# Side-chain swaps in a minibinder against ribosomal protein uL11

A helix-borne methionine, set near a cluster of prolines and glycines, marked the site studied here on large ribosomal subunit protein uL11 of Escherichia coli. All structures and outcomes below came from computational predictions assessed at the interface, and none was measured.

Target sequence: AKKVQAYVKLQVAAGMANPSPPVGPALGQQGVNIMEFCKAFNAKTDSIEKGLPIPVVITVYADRSFTFVTKTPPAAVLLKKAAGIKSGSGKPNKDKVGKISRAQLQEIAQTKAADMTGADIEAMTRSIEGTARSMGLVVED

Starting 63-residue binder: PKFEARKFRSFEEMYDYIIRRYPKFRRISRRRILRYIRRLRRWYKRLSDKEFLKQIYSVLRYQ

In silico complex, binder last:
Amino acid sequence: AKKVQAYVKLQVAAGMANPSPPVGPALGQQGVNIMEFCKAFNAKTDSIEKGLPIPVVITVYADRSFTFVTKTPPAAVLLKKAAGIKSGSGKPNKDKVGKISRAQLQEIAQTKAADMTGADIEAMTRSIEGTARSMGLVVED
Amino acid sequence: PKFEARKFRSFEEMYDYIIRRYPKFRRISRRRILRYIRRLRRWYKRLSDKEFLKQIYSVLRYQ
Repeated sequence: AKKVQAYVKLQVAAGMANPSPPVGPALGQQGVNIMEFCKAFNAKTDSIEKGLPIPVVITVYADRSFTFVTKTPPAAVLLKKAAGIKSGSGKPNKDKVGKISRAQLQEIAQTKAADMTGADIEAMTRSIEGTARSMGLVVED
Repeated sequence: PKFEARKFRSFEEMYDYIIRRYPKFRRISRRRILRYIRRLRRWYKRLSDKEFLKQIYSVLRYQ
């Protein structure tokens, strides 16, 4: 079994990984092939909207090989995109900044559940709805 | 890529070697390739010159 040398945690824009900071310095300091990661990451995130920030954890092994896992964007990021807003409300109970449908909430829940074994879609949908309300989004339908 | 195990005295010498070994990279300006060499060397401080050249090749290939 390969011995783990380091973990590198980054957020990388989907489909847009390149050698620029922070990717290049983080991987180069570990001796990892920067372009090999960029190509693999972009291929893995090809089905995701370009530019969405994707959390990634890169496991670096002593022989300088790597593996990585990606996570879905945070719920707040997905909600902002679905509702067409740039930022949430500072007073979410009073100052509503957008609206979102329950169908959109379910779609987001299904997206986030894809990275989890045994995910409860109904529970995730309720959690995402709570996040939407805390951001100042009006939930419709 | 195929690179000899040798030490280089300067980044300019590395550039000349890269262009001689792989002339296809002449399409990228000397200034730009040297910028990549300088920047990437800071990140790849611990690699031998041969291993570092493999990383440079990898970057240049996608320019």

Each mutant was made from the best design so far, the incumbent, and compared with it.

## Q55H

Binder Gln55, in helix 4, rested against target Asn33. In a word, the predicted result of Q55H was neutral, and the incumbent stayed. His55 kept that contact, suggesting that another polar side chain could serve, although binder Trp43 and Arg46 lost their hydrogen bonds to the target's Gln29 backbone.

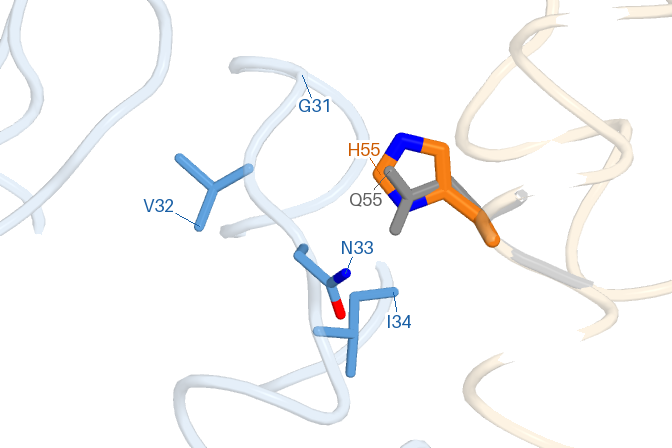
Q55H beside target Val32, Asn33 and Ile34, with the old side chain gray, the new one orange and target residues blue. Here and below, any dashes link polar atoms that lie close in one sampled model; a bond that most other predictions lack is treated as absent in the text.

## V59L, R61E and Y62D

In binder helix 4, Val59 touched target Met35, Tyr62 touched Met35 and Lys39, and Arg61 had no steady partner. The predicted effect on binding was slightly favorable, and this mutant became the incumbent. Leu59 reached target Pro19 instead of Met35, Asp62 kept Met35 and formed a salt bridge with Lys39, and Glu61 remained unengaged. No single swap could be credited.

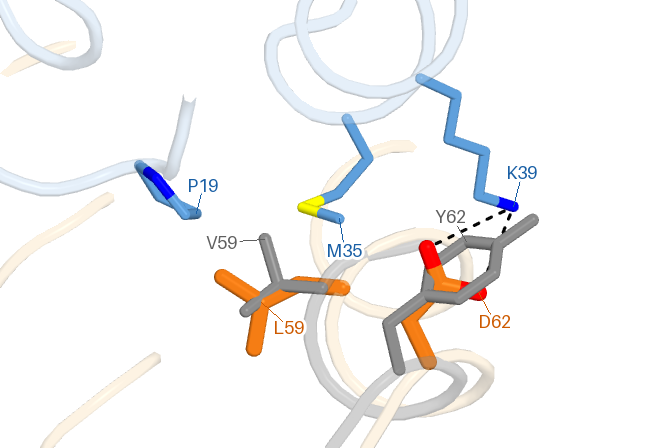
Y62D and V59L with target Pro19, Met35 and Lys39.

## D62Y

This swap restored tyrosine where binder Asp62 had touched target Met35 and paired with Lys39. The mutant showed slightly better predicted binding and was carried forward. Tyr62 lay against both residues, so covering their aliphatic portions with a ring was probably worth a little more than the salt bridge.

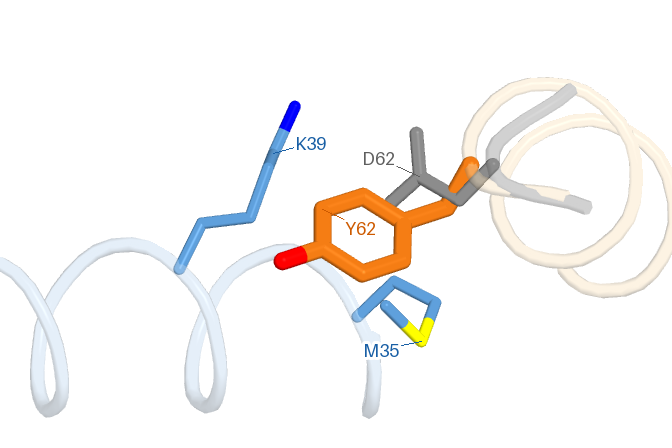
D62Y with target Met35 and Lys39.

## Y44Q, L47D and Q55F

Binder loop residue Tyr44 lay against target Gly28, Gly31, Val32 and Ile34, hydrogen-bonding to the Val32 and Ile34 backbone. Binder Leu47 touched target Arg64, and Gln55 touched Asn33. In short, the prediction was far worse, and the mutant was discarded. It could not be placed reliably on the target. Losing the tyrosine's ring and hydroxyl was a plausible cause, but was not isolated.

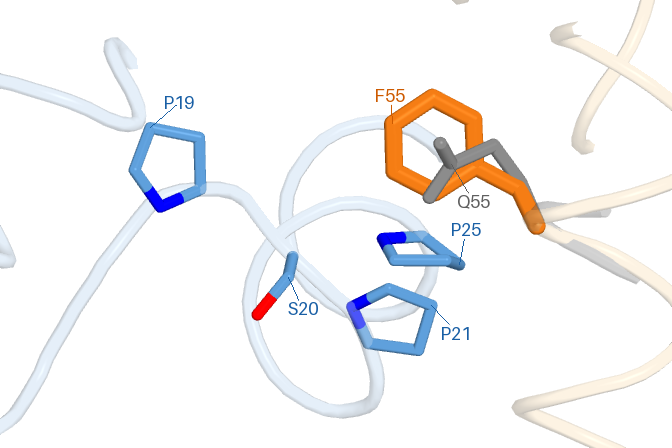
Q55F, with the old binder overlaid on the new pose, near target Pro19, Pro21 and Pro25.

## S10N, E51D and L59F

Binder Ser10 and Glu51 made no lasting target contact, while Leu59 touched target Pro19. The computed effect on binding was favorable, and all three swaps entered the incumbent. Phe59 spanned target Pro19 and Met35, Asp51 formed a salt bridge with target Arg64, and Asn10 stayed unengaged. The broader nonpolar contact, the charge pair or both could have supplied the gain.

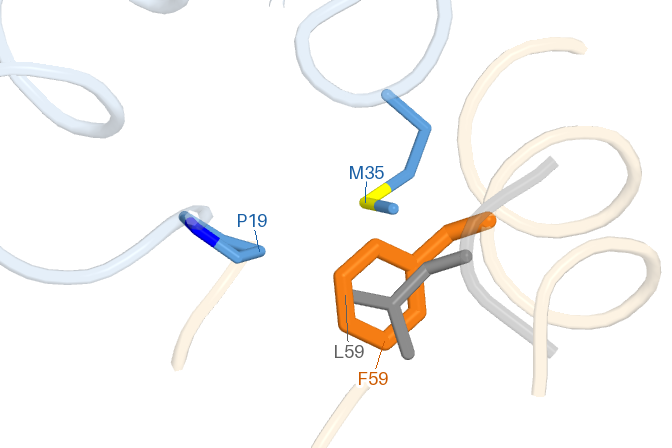
L59F with target Pro19 and Met35.

## L40Y, S58Y and F59N

Binder Leu40 grazed target Ile34, Ser58 hydrogen-bonded to Asn33, and Phe59 covered Pro19 and Met35. The mutant showed far poorer predicted binding and was dropped. No trustworthy bound arrangement emerged. Asparagine may have suited the nonpolar patch badly, or the bulky tyrosines may have crowded the interface.

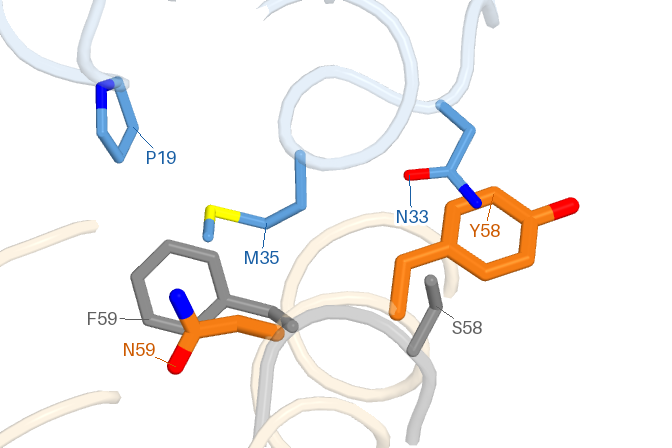
S58Y and F59N with target Pro19, Asn33 and Met35.

## W43Y, R46L and Q55Y

Binder Trp43, in helix 3, nestled against target Pro19, Pro21, Gly24, Pro25 and Ile34, with a backbone hydrogen bond to Gln29. Binder Arg46 by then had no steady partner, and Gln55 touched target Asn33. Put briefly, the prediction was much worse, and the incumbent stood. The binder's position became uncertain, so contacts could not show which swap was responsible.

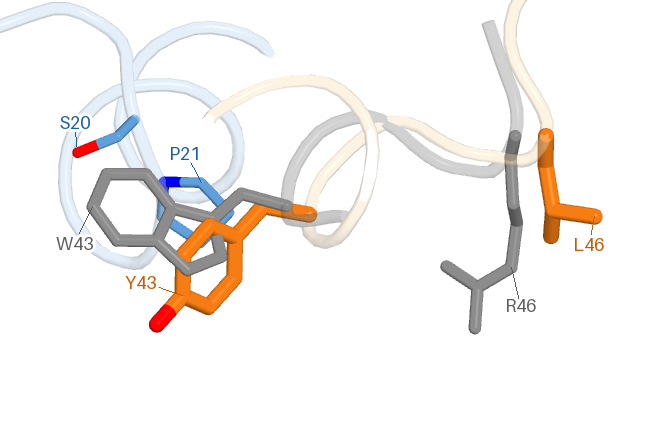
W43Y and R46L, with the old binder overlaid on the new pose, near target Ser20 and Pro21.

## F59V

Binder Phe59, which bridged target Pro19 and Met35, reverted to valine. The modelled effect on binding was strongly detrimental, and phenylalanine was retained. Val59 touched only Met35, which binder Ser58 now also contacted. Valine was probably too short to span the patch, and this lone swap suggested that L59F had contributed to the earlier gain.

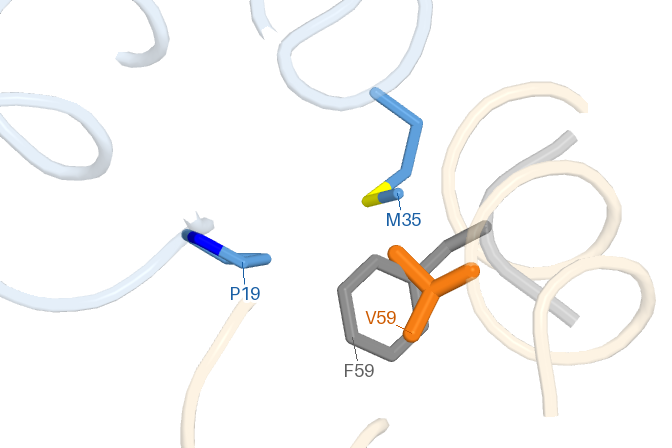
F59V with target Pro19 and Met35.

## W43Y, D51E and S58D

Binder Trp43 covered the target's proline cluster, Asp51 paired with Arg64, and Ser58 hydrogen-bonded to Asn33. The mutant showed much weaker predicted binding and was set aside. Tyr43 lost target Pro19 and Pro21, Glu51 only brushed Arg64, and Asp58 kept the bond to Asn33. Binder Leu47 also left target Arg64, while binder Arg39 gained a hydrogen bond to target Ser20. Reduced proline coverage and the lost salt bridge may both have mattered.

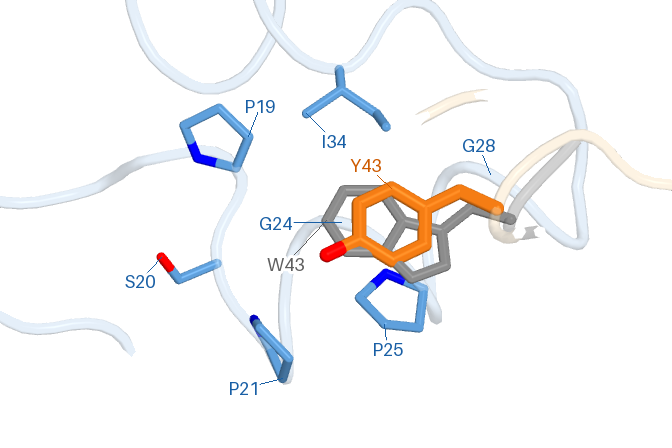
W43Y with target Pro19, Pro21, Gly24, Pro25 and Ile34.

## Q55L

Leucine replaced binder Gln55, the neighbor of target Asn33. The predicted verdict was far worse, and glutamine stayed. The model found no convincing way to seat the binder. Since histidine had been tolerated, this position probably needed polarity beside the asparagine's amide.

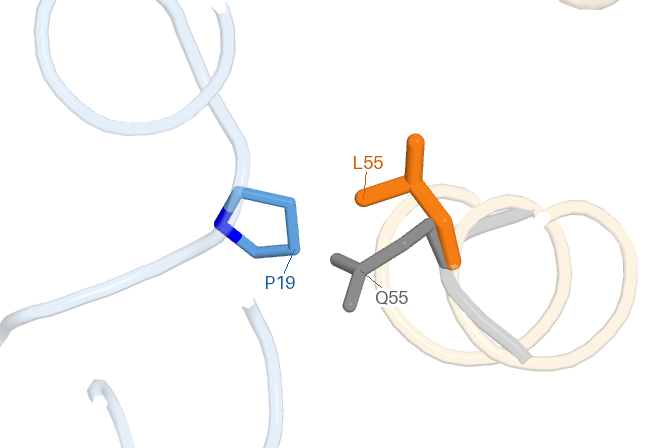
Q55L, with the old binder overlaid on the new pose, near target Pro19.

## R46T

Binder loop residue Arg46 had no persistent contact in the incumbent. The predicted effect of R46T on binding was neutral, and the swap was not adopted. Thr46 was equally unengaged, which likely explained the indifference.

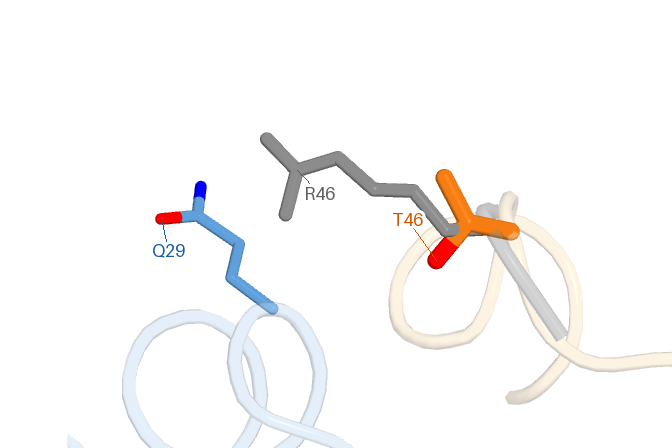
R46T near target Gln29.

## D51E, I56V and Y62E

Binder Asp51 paired with target Arg64, Tyr62 lay on Met35 and Lys39, and Ile56 had no regular target partner. The mutant showed poorer computed binding and was rejected. Glu62 kept the tyrosine's contacts and added a salt bridge to Lys39, Glu51 lost Arg64, and Val56 stayed unengaged. Glutamate again failed to pair from position 51, suggesting that length mattered as well as charge, although its share of the decline was unknown.

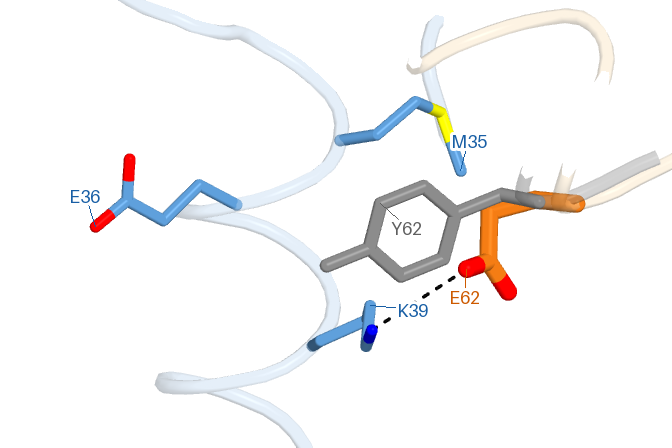
Y62E with target Met35, Glu36 and Lys39.

## W43Y

Binder Trp43, which spread across the target's prolines, Gly24 and Ile34, was swapped alone. In a word, the prediction was worse, and tryptophan remained. Tyr43 kept target Gly24, Pro25, Ile34 and the Gln29 backbone bond but lost Pro19 and Pro21, apparently because its ring was smaller than the indole. Binder Arg39 again gained target Ser20, and Leu47 lost Arg64. The steeper fall when D51E and S58D accompanied this swap implied a further cost from one or both.

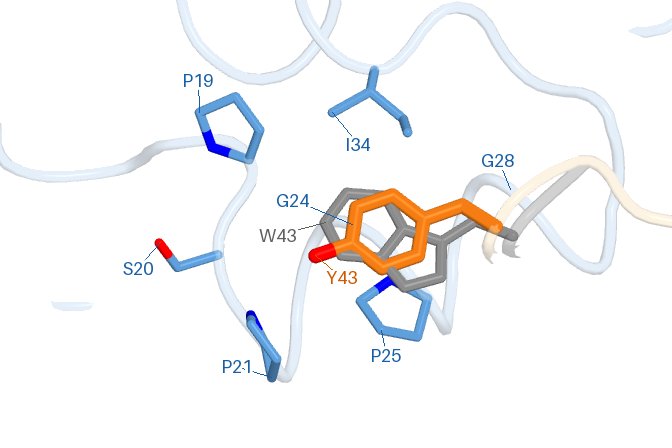
W43Y with target Pro19, Ser20, Pro21 and Pro25.

## R46N, Q55R and Q63T

Of these binder residues, only Gln55 had a steady contact, with target Asn33. The expected effect on binding was detrimental, and the incumbent was kept. Arg55 touched target Val32 and Asn33 and hydrogen-bonded to the Gly31 backbone, while binder Ser58 and Phe59 gained target Met35 and Ile34, respectively. However, binder Trp43 lost Pro19 and Pro21, and Tyr62 lost Lys39. The new contacts may have come at the expense of more valuable aromatic packing.

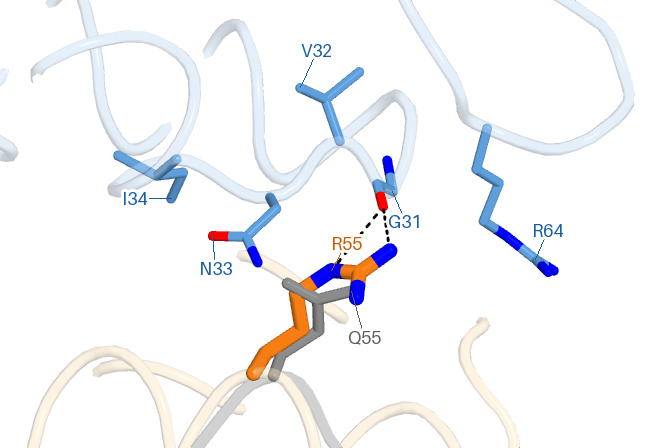
Q55R with target Gly31, Val32, Asn33 and Arg64.

## W43Y, Y44N and D51W

Binder Trp43 covered the target's prolines, Tyr44 gripped the Val32 and Ile34 backbone, and Asp51 paired with Arg64. The mutant showed far poorer predicted binding and was not kept. It lacked a dependable placement, plausibly because adjacent aromatic anchors were altered just as the charge partner of Arg64 was removed.

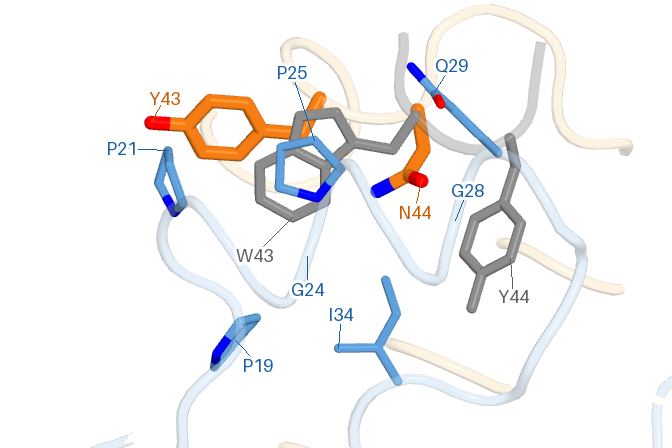
W43Y and Y44N with target Pro19, Pro21, Pro25, Gly28 and Ile34.

## The resulting design and the target's preferences

The best design overall was the S10N, E51D and L59F mutant, which also carried R61E: PKFEARKFRNFEEMYDYIIRRYPKFRRISRRRILRYIRRLRRWYKRLSDKDFLKQIYSFLEYQ

Its predicted binding was far better than that of the starting binder, with moderate confidence in the modelled interface.

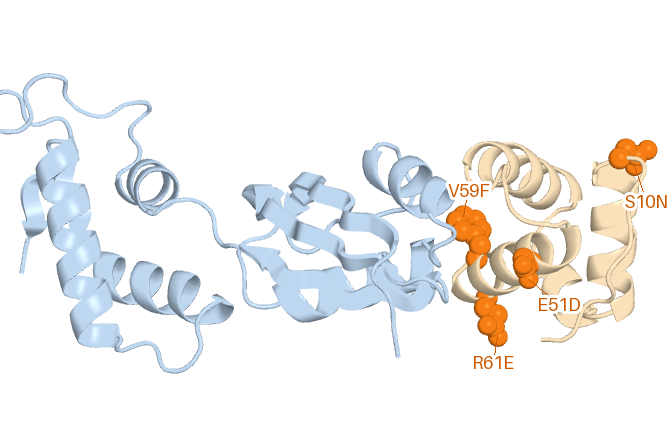
The final complex, with the target pale blue, the binder pale orange and side chains that differ from the start as orange spheres.

The predictions favored large aromatic side chains on the target's nonpolar surfaces: binder Trp43 over the prolines, Phe59 across Pro19 and Met35, and, by a slight margin over aspartate, Tyr62 on Met35 and Lys39. Binder Tyr44 packed against target Gly28 and Gly31 and bonded to the nearby backbone, though it was never swapped alone.

Around these rings, the predictions favored a modest polar residue, glutamine or histidine, at binder position 55 beside target Asn33. Binder Ser58, bonded to Asn33, and Asp51, paired with target Arg64, were supported only by combined swaps, while position 46 tolerated threonine. The predictions argued against smaller side chains at 43 or 59, leucine at 55, and giving up aromatic packing for an extra polar contact.